A binder for this site on a Streptomyces type II toxin-antitoxin system RelE/ParE family toxin must cover hydrophobic side chains while also satisfying the acidic residues and backbone polar groups beside them. The binder here is a 117-residue nanobody. All structures and outcomes come from computation, and none has been measured experimentally.

Target sequence: MSADWHWDYDPDHEHVAGGIPGHVVAEVERLASQLVDLARTGIDVSDFGNGPRPGGLRRMDAAGGWFYFLVAPRATLIIIVRIVPPFDAL

Starting nanobody sequence: EVQLVESGGGLVQPGRSLTLSCAASGFSNSDMLMGWYRQAPGKQRELVAAIYKELTQYADSVKGRFTISRDNAKNSIYLQMNSLRPEDTALYYCAAIDVKNTIRRYWGQGTQVTVSS

Predicted starting complex, target first:
């Protein structure tokens, strides 16, 4: 099977994105799709974003806030686990 | 301001070589995913070669023929293209991609490579 990278929320959309302003969610999802696109080209994306170690929890800025994600290469999956909206959007 | 300027494209016969250059300014290219993409008419833009830190990646169609390199002193990347084929004909773009704080792509204007008998 060719590498068929996807992204998804963990545990689900409502837990991670529920109550987050729509424009913040939209930007997080755009960035997740960009990570998937880069991974599909064969680029190792495990060290993208910020974090204390490759293969652990990663962080990227989005819409003035940030989100946390994991890269699971064996599952060909980018997992969005938390969105932190900007302070003034709360 | 991030700027990327490609050069080195042209018309060449099959089997010949070209070297593409991309001069970057407005960032340190050692902090970015740098690469070459190409787009032929009627096709989607595709990755040709990428370099991030010490790691390189190539499209299967160019492995063994193309080599990406980086010269941090000149803030530049290069693509050495050997054994060129007609199917390598495309507009070649230099790209710089912030992958640390966000995912943001910067593109050059492109340089045309035409491989024709």
């Amino acid at each position: 099977m060719s590498a068929d990278w996807h992204w998804d929320y963990d545990p689900d959309h409502e837990h991670v994105a529920g109550g987050i302003p729509g424009h913040v969610v939209a930007e997080v999802e755009r960035l997740a799709s960009q990570l998937v696109d880069l991974a599909r080209t064969g680029i190792d994306v495990s060290d993208f974003g910020n974090g204390p170690r490759p293969g652990g929890l990663r962080r990227m800025d989005a819409a003035g806030g940030w989100f946390y994600f994991l890269v699971a290469p064996r599952a060909t999956l980018i997992i969005i686990v938390r969105i932190v909206p900007p302070f003034d959007a709360l | 301001e991030v700027q990327l300027v490609e050069s080195g494209g042209g018309l060449v016969q099959p089997g010949r070589s070209l070297t593409l250059s991309c001069a970057a300014s407005g960032f340190s290219n050692s902090d970015m995913l740098m690469g070459w993409y190409r787009q032929a008419p009627g096709k989607q833009r595709e990755l040709v070669a990428a370099i991030y830190k010490e790691l390189t990646q190539y499209a299967d169609s160019v492995k063994g023929r193309f080599t990406i390199s980086r010269d941090n002193a000149k803030n530049s990347i290069y693509l050495q293209m050997n054994s060129l084929r007609p199917e390598d004909t495309a507009l070649y773009y230099c790209a710089a991609i912030d992958v640390k704080n966000t995912i943001r792509r910067y593109w050059g204007q492109g340089t045309q490579v035409t491989v024709s008998s």

Numbering runs sequentially along each chain, without an antibody scheme. In the starting model, the nanobody's CDR3 lies against the target helix bearing L31, Q34, L35 and L38, and reaches loop residues F48 to N50 and strand residues M60 and D61. CDR1, CDR2 and framework residue L47 meet the target between T41 and F48, where binder K53 forms a salt bridge with D47. Each design is compared with the baseline, the best sequence up to that point.

The CDR3 substitutions T102Y and R105G together weaken predicted binding. In the baseline, T102 only grazes target L31, M60 and D61, whereas R105 hydrogen-bonds to Q34 and rests against L38. The variant has no reliable pose. Glycine removes the side chain that meets the helix and tyrosine may crowd its neighbors, but the two effects cannot be separated.

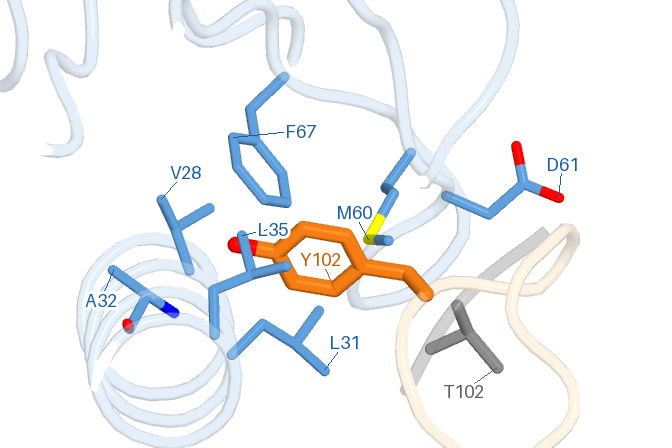
T102Y in the baseline pose near target L31, M60 and D61, with the old side chain gray, the new one orange and target residues blue. Throughout, dashed lines are the polar contacts of just the one model drawn; the discussion ignores those that don't recur across predictions.

Combining K100Y with N101D, also in CDR3, is disfavored by the calculation. K100 lies against target N50 and hydrogen-bonds to it through its own backbone, while N101 pairs backbone to backbone with target D61. An aspartate so near D61 could be repelled, although the design cannot be placed confidently enough to show this.

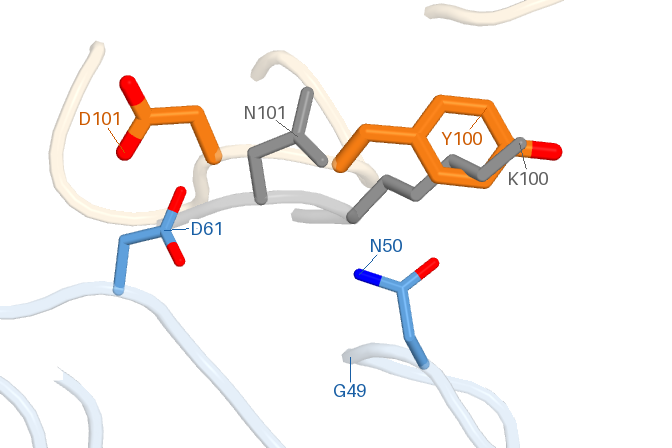
K100Y and N101D in the baseline pose, with target G49, N50 and D61.

A design carrying I97D and R105K in CDR3 ranks about level with the baseline and is not carried forward. The light touch of I97 on target L38 disappears, as do the contacts of R105 with Q34 and L38, and neither new residue finds a steady partner. The nanobody adopts a different pose, so the tie says little about these residues in the original arrangement.

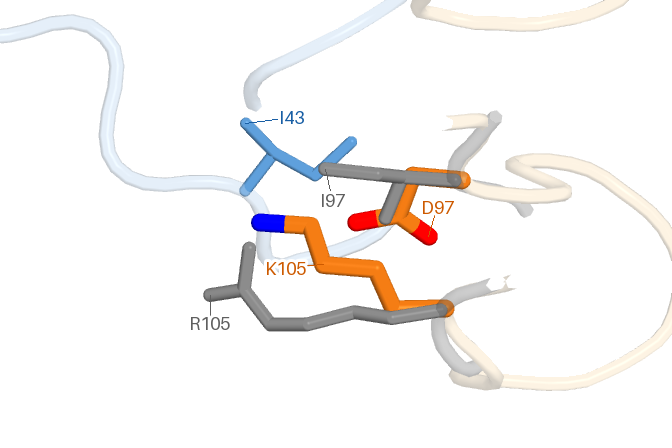
I97D and R105K with target I43, the earlier binder overlaid on the variant's pose.

I97V alone gives a predicted loss. Isoleucine only brushes target L38, yet shortening it by one carbon leaves no dependable pose. So slight a contact does not explain the result; the residue may help support the shape of CDR3.

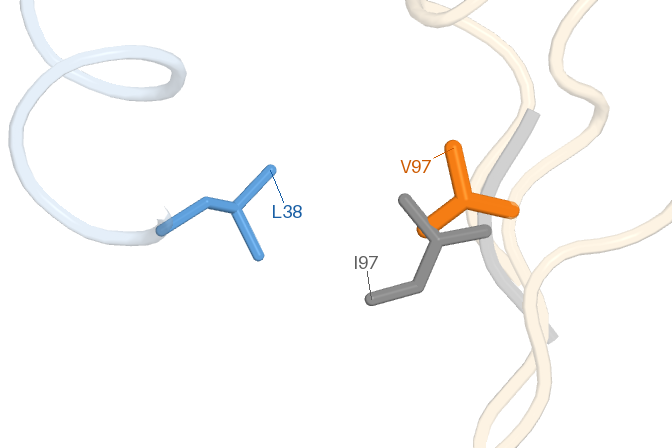
I97V in the baseline pose, beside target L38.

With K100Y as the only substitution, the design ranks lower. The lysine's contacts with target N50 give way to an uncertain pose, so tyrosine is unfavorable even without N101D. A rigid ring may fit this target loop less well than a long, flexible chain.

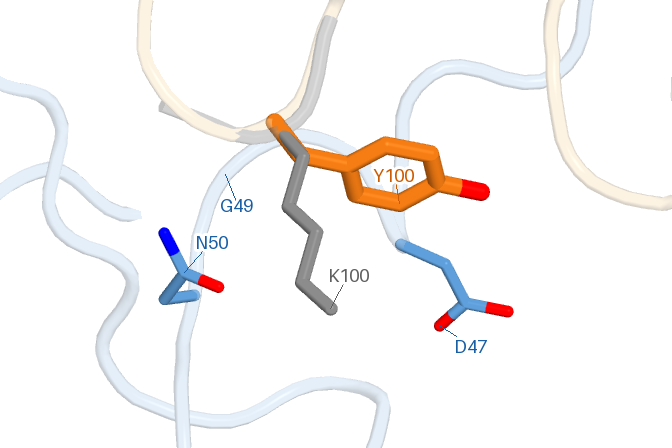
K100Y near target D47, G49 and N50.

Predicted binding is weaker with V99N in CDR3. Valine sits against target F48 and shares a backbone hydrogen bond with G49, while the variant cannot be placed reliably. Asparagine is similar in size but polar, and probably makes a poorer partner for the phenyl ring.

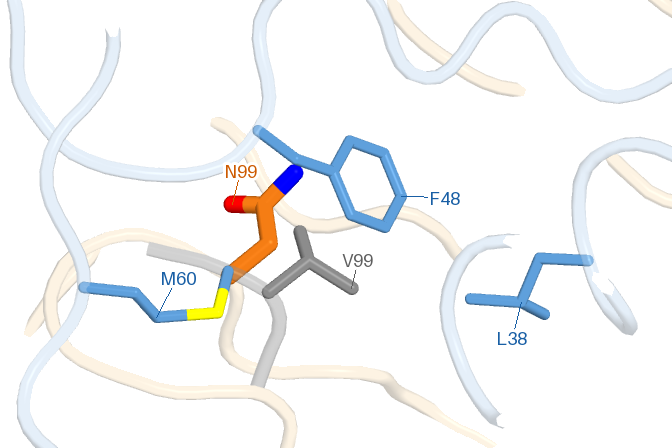
V99N among target L38, F48 and M60.

L33V in CDR1 gives a predicted gain and enters the baseline. Leucine contacts target I43, whereas valine settles against F48, and binder Y52 acquires a hydrogen bond to target D47. The shorter hydrophobic side chain may let the target loop seat more closely against CDR1 and CDR2.

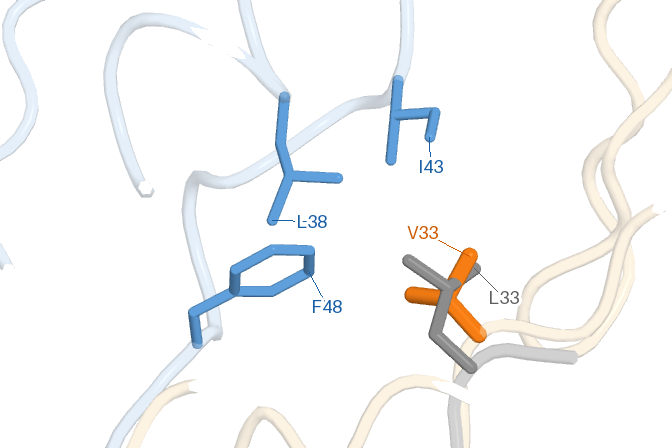
L33V with target L38, I43 and F48.

The calculation strongly disfavors K100S. Besides contacting target N50, the lysine lies close to target R58, so removing its positive charge might seem helpful, but the serine design has no trustworthy pose. Together with K100Y, this suggests that lysine's length and flexibility matter more than the nearby like charge.

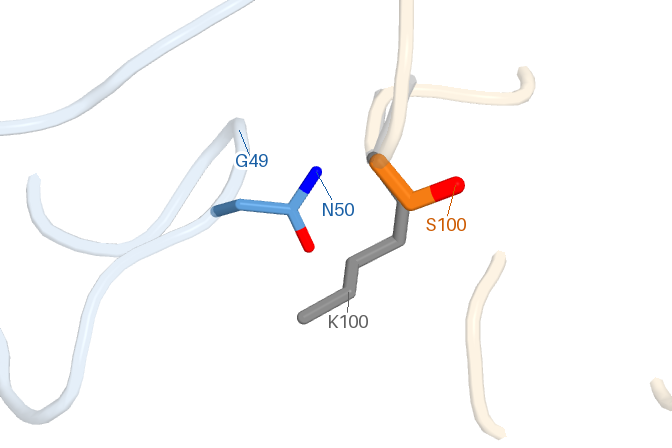
K100S beside target G49 and N50.

R105W makes predicted binding much stronger and joins V33 in the baseline. Like arginine, tryptophan hydrogen-bonds to target Q34 and lies against L38. Elsewhere, binder T102 gains a hydrogen bond to the backbone of target D61, and binder I103 loses contact with L38. The indole plausibly offers the helix a broader hydrophobic face while retaining a hydrogen-bond donor.

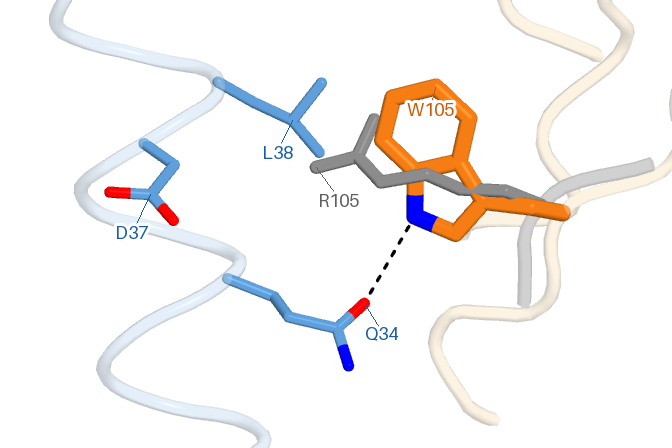
R105W alongside target Q34, D37 and L38.

I103R in CDR3 produces a large predicted loss. Isoleucine nestles among target L31, Q34, L35 and M60, between helix and strand, and no reliable pose emerges with arginine. The likely cost is forcing a long, charged side chain into a mostly nonpolar site.

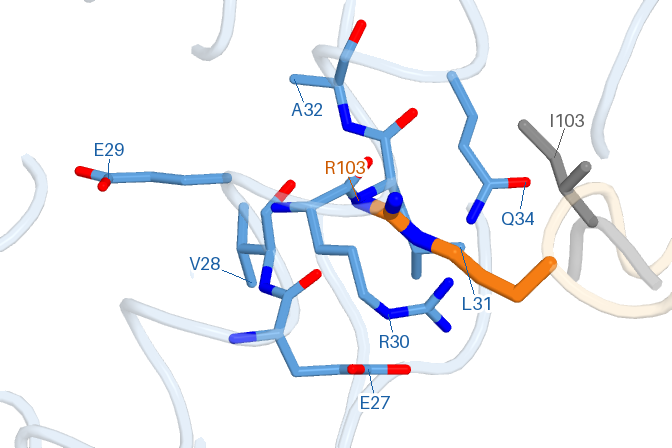
I103R in the baseline pose, with target residues including E27, R30, L31 and Q34.

The design pairing V99W with W105I ranks far lower. It alters both the valine that meets target F48 and G49 and the tryptophan that meets Q34 and L38, and its pose is uncertain. Tryptophan may be too bulky at 99, and isoleucine lacks a ring and a side-chain donor at 105, but either or both could be responsible.

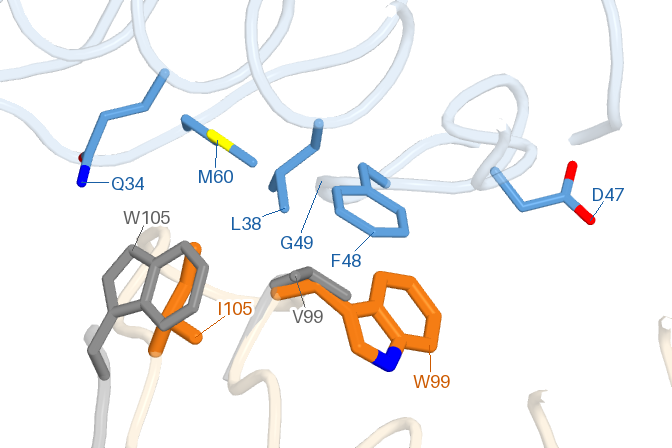
V99W and W105I with target Q34, L38, F48 and G49.

A50Y in CDR2 is disfavored. Tyrosine contacts target I43 just as alanine does, but binder V33 loses its contact with I43, and binder Q57 loses a hydrogen bond to the backbone of target G42; both appear in only some models of the baseline. Added packing of binder K100 on target N50 does not compensate. The larger ring may push the target loop away from its other partners.

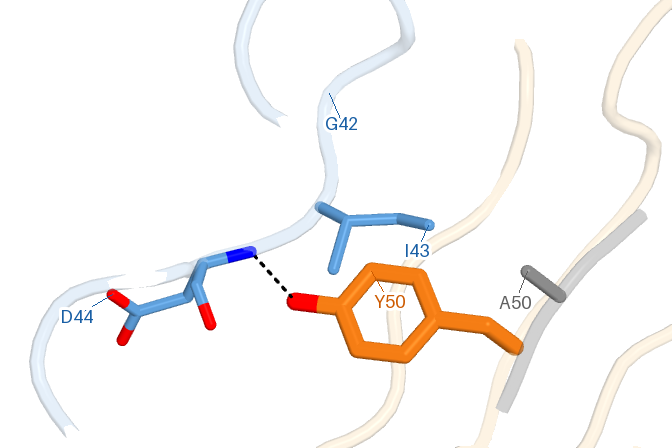
A50Y next to target G42, I43 and D44.

W105V weakens predicted binding. Tryptophan's hydrogen bond to target Q34 and its packing against L38 both vanish, and valine makes no lasting contact in their place. Hydrophobicity alone appears insufficient here if the side chain cannot reach the helix.

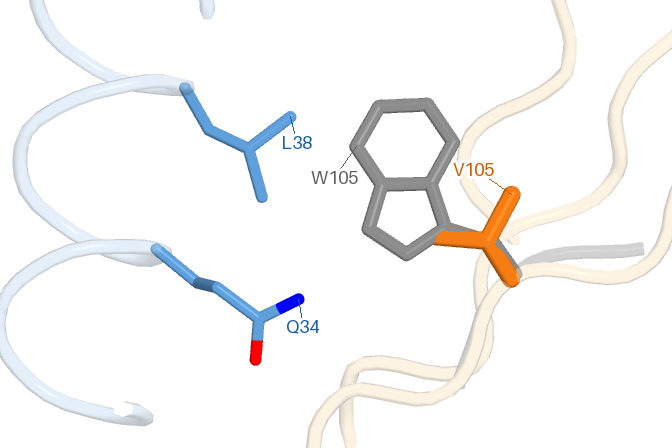
W105V with target Q34 and L38.

Together, N101D and W105R bring a large predicted loss. In this baseline, N101 hydrogen-bonds to target N50 as well as to the D61 backbone, and W105 engages Q34 and L38; the variant yields no credible pose. Restoring arginine reverses a large predicted gain and could account for much of the drop, leaving the aspartate's share unknown.

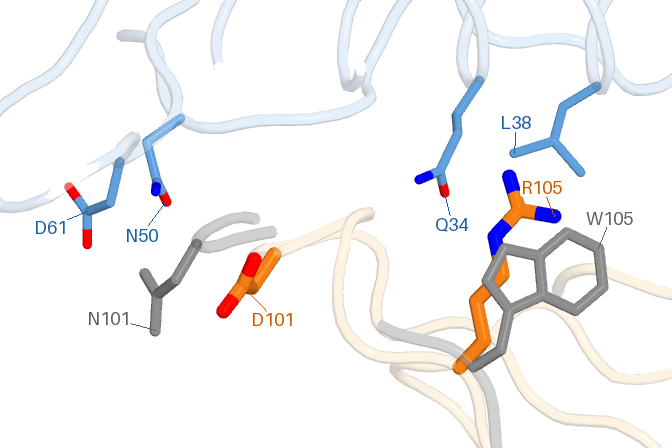
N101D and W105R in the baseline pose, with target Q34, L38, N50 and D61.

Predicted binding is much weaker with V33I in CDR1. Valine and isoleucine both touch target I43 and F48 in this comparison, so the contacts do not explain the difference. Since leucine also ranks below valine, the position may have little room for an extra carbon.

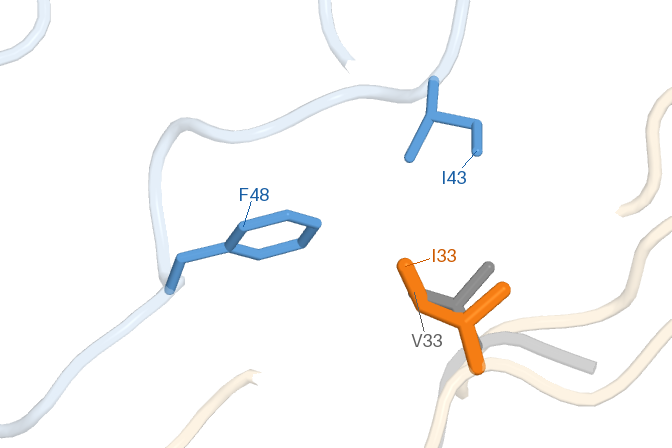
V33I beside target I43 and F48.

The I103V design ranks lower. Valine keeps the same target partners, L31, Q34, L35 and M60, although binder V33 no longer reaches target I43. The smaller side chain probably fills the hydrophobic site less completely, a milder penalty than that of arginine.

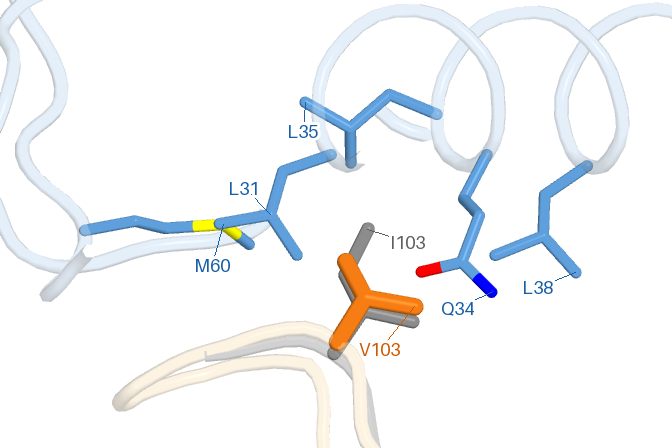
I103V among target L31, Q34, L35, L38 and M60.

N29V in CDR1 and L55K in CDR2 are jointly favored by the calculation, and both pass into the baseline. Position 29 has no persistent target contact before or after. L55 merely skims target D44, whereas lysine lies along it and forms a salt bridge. Binder L47 gains contact with target I43 as V33 loses it, and binder Q57 loses its hydrogen bond to the G42 backbone. The new charge pair is a plausible explanation, but neither substitution is tested alone.

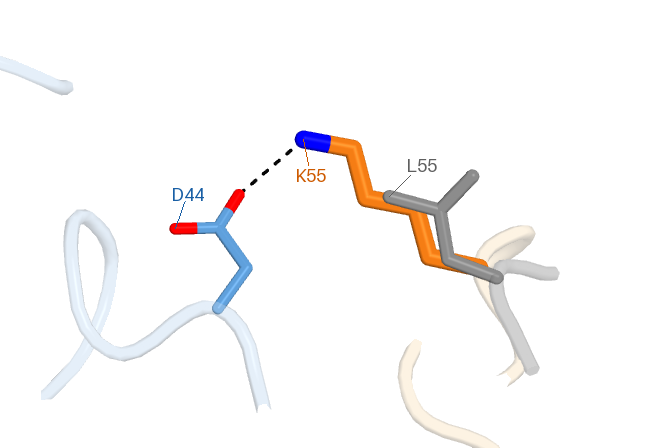
L55K with target D44.

Q57N in CDR2 with W105Y in CDR3 leaves predicted binding essentially unchanged, and the baseline stands. Glutamine rests on target G42; asparagine keeps that contact, hydrogen-bonds to the G42 backbone and reaches I43. Tyrosine only grazes target Q34 and L38, where tryptophan packs against L38. Binder Y52 gains packing and a hydrogen bond with target D47, while binder L47 and K55 lose their packing on I43 and D44, respectively. These gains and losses may offset one another.

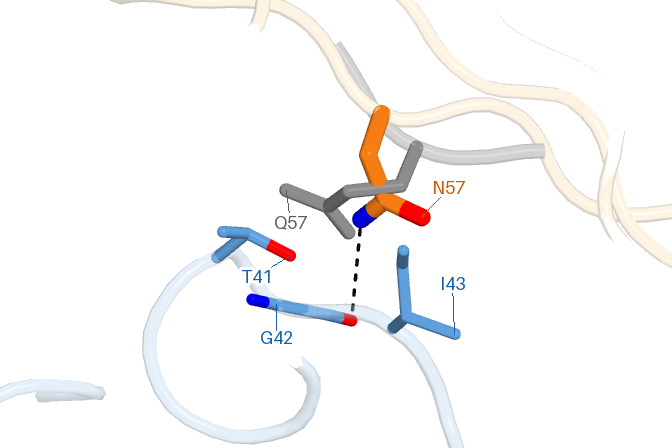
Q57N near target T41, G42 and I43.

The best design overall carries N29V, L33V, L55K and R105W. It ranks far higher than the starting nanobody, and its interface is predicted with confidence.

Final nanobody sequence: EVQLVESGGGLVQPGRSLTLSCAASGFSVSDMVMGWYRQAPGKQRELVAAIYKEKTQYADSVKGRFTISRDNAKNSIYLQMNSLRPEDTALYYCAAIDVKNTIRWYWGQGTQVTVSS

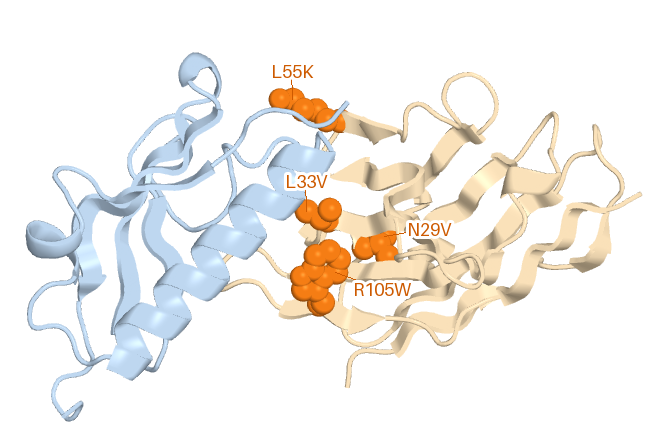
The final complex, with the target pale blue, the binder pale orange and the side chains that differ from the start as orange spheres.

Against this target, the predictions favor closely fitted hydrophobic side chains bordered by polar partners. On the helix, they favor isoleucine at binder position 103, against target L31, Q34, L35 and neighboring M60, and a large aromatic at 105, against L38. Tryptophan is the best-supported choice there, although its hydrogen bond to Q34 is absent from the final model, and tyrosine ties only in combination with Q57N. Around target I43 and F48, compact nonpolar residues are preferred at binder V33, A50 and V99, with L47 and Y52 completing the packing.

At the polar edge, the favored design sets binder K53 and K55 opposite target D47 and D44, and retains V99, K100 and N101 for hydrogen bonds to target G49, N50 and D61. The predictions argue against extra bulk at 33 or 50, asparagine at 99, charge at 103, shortening 97, 103 or 105 to valine, and exchanging K100 for serine or tyrosine.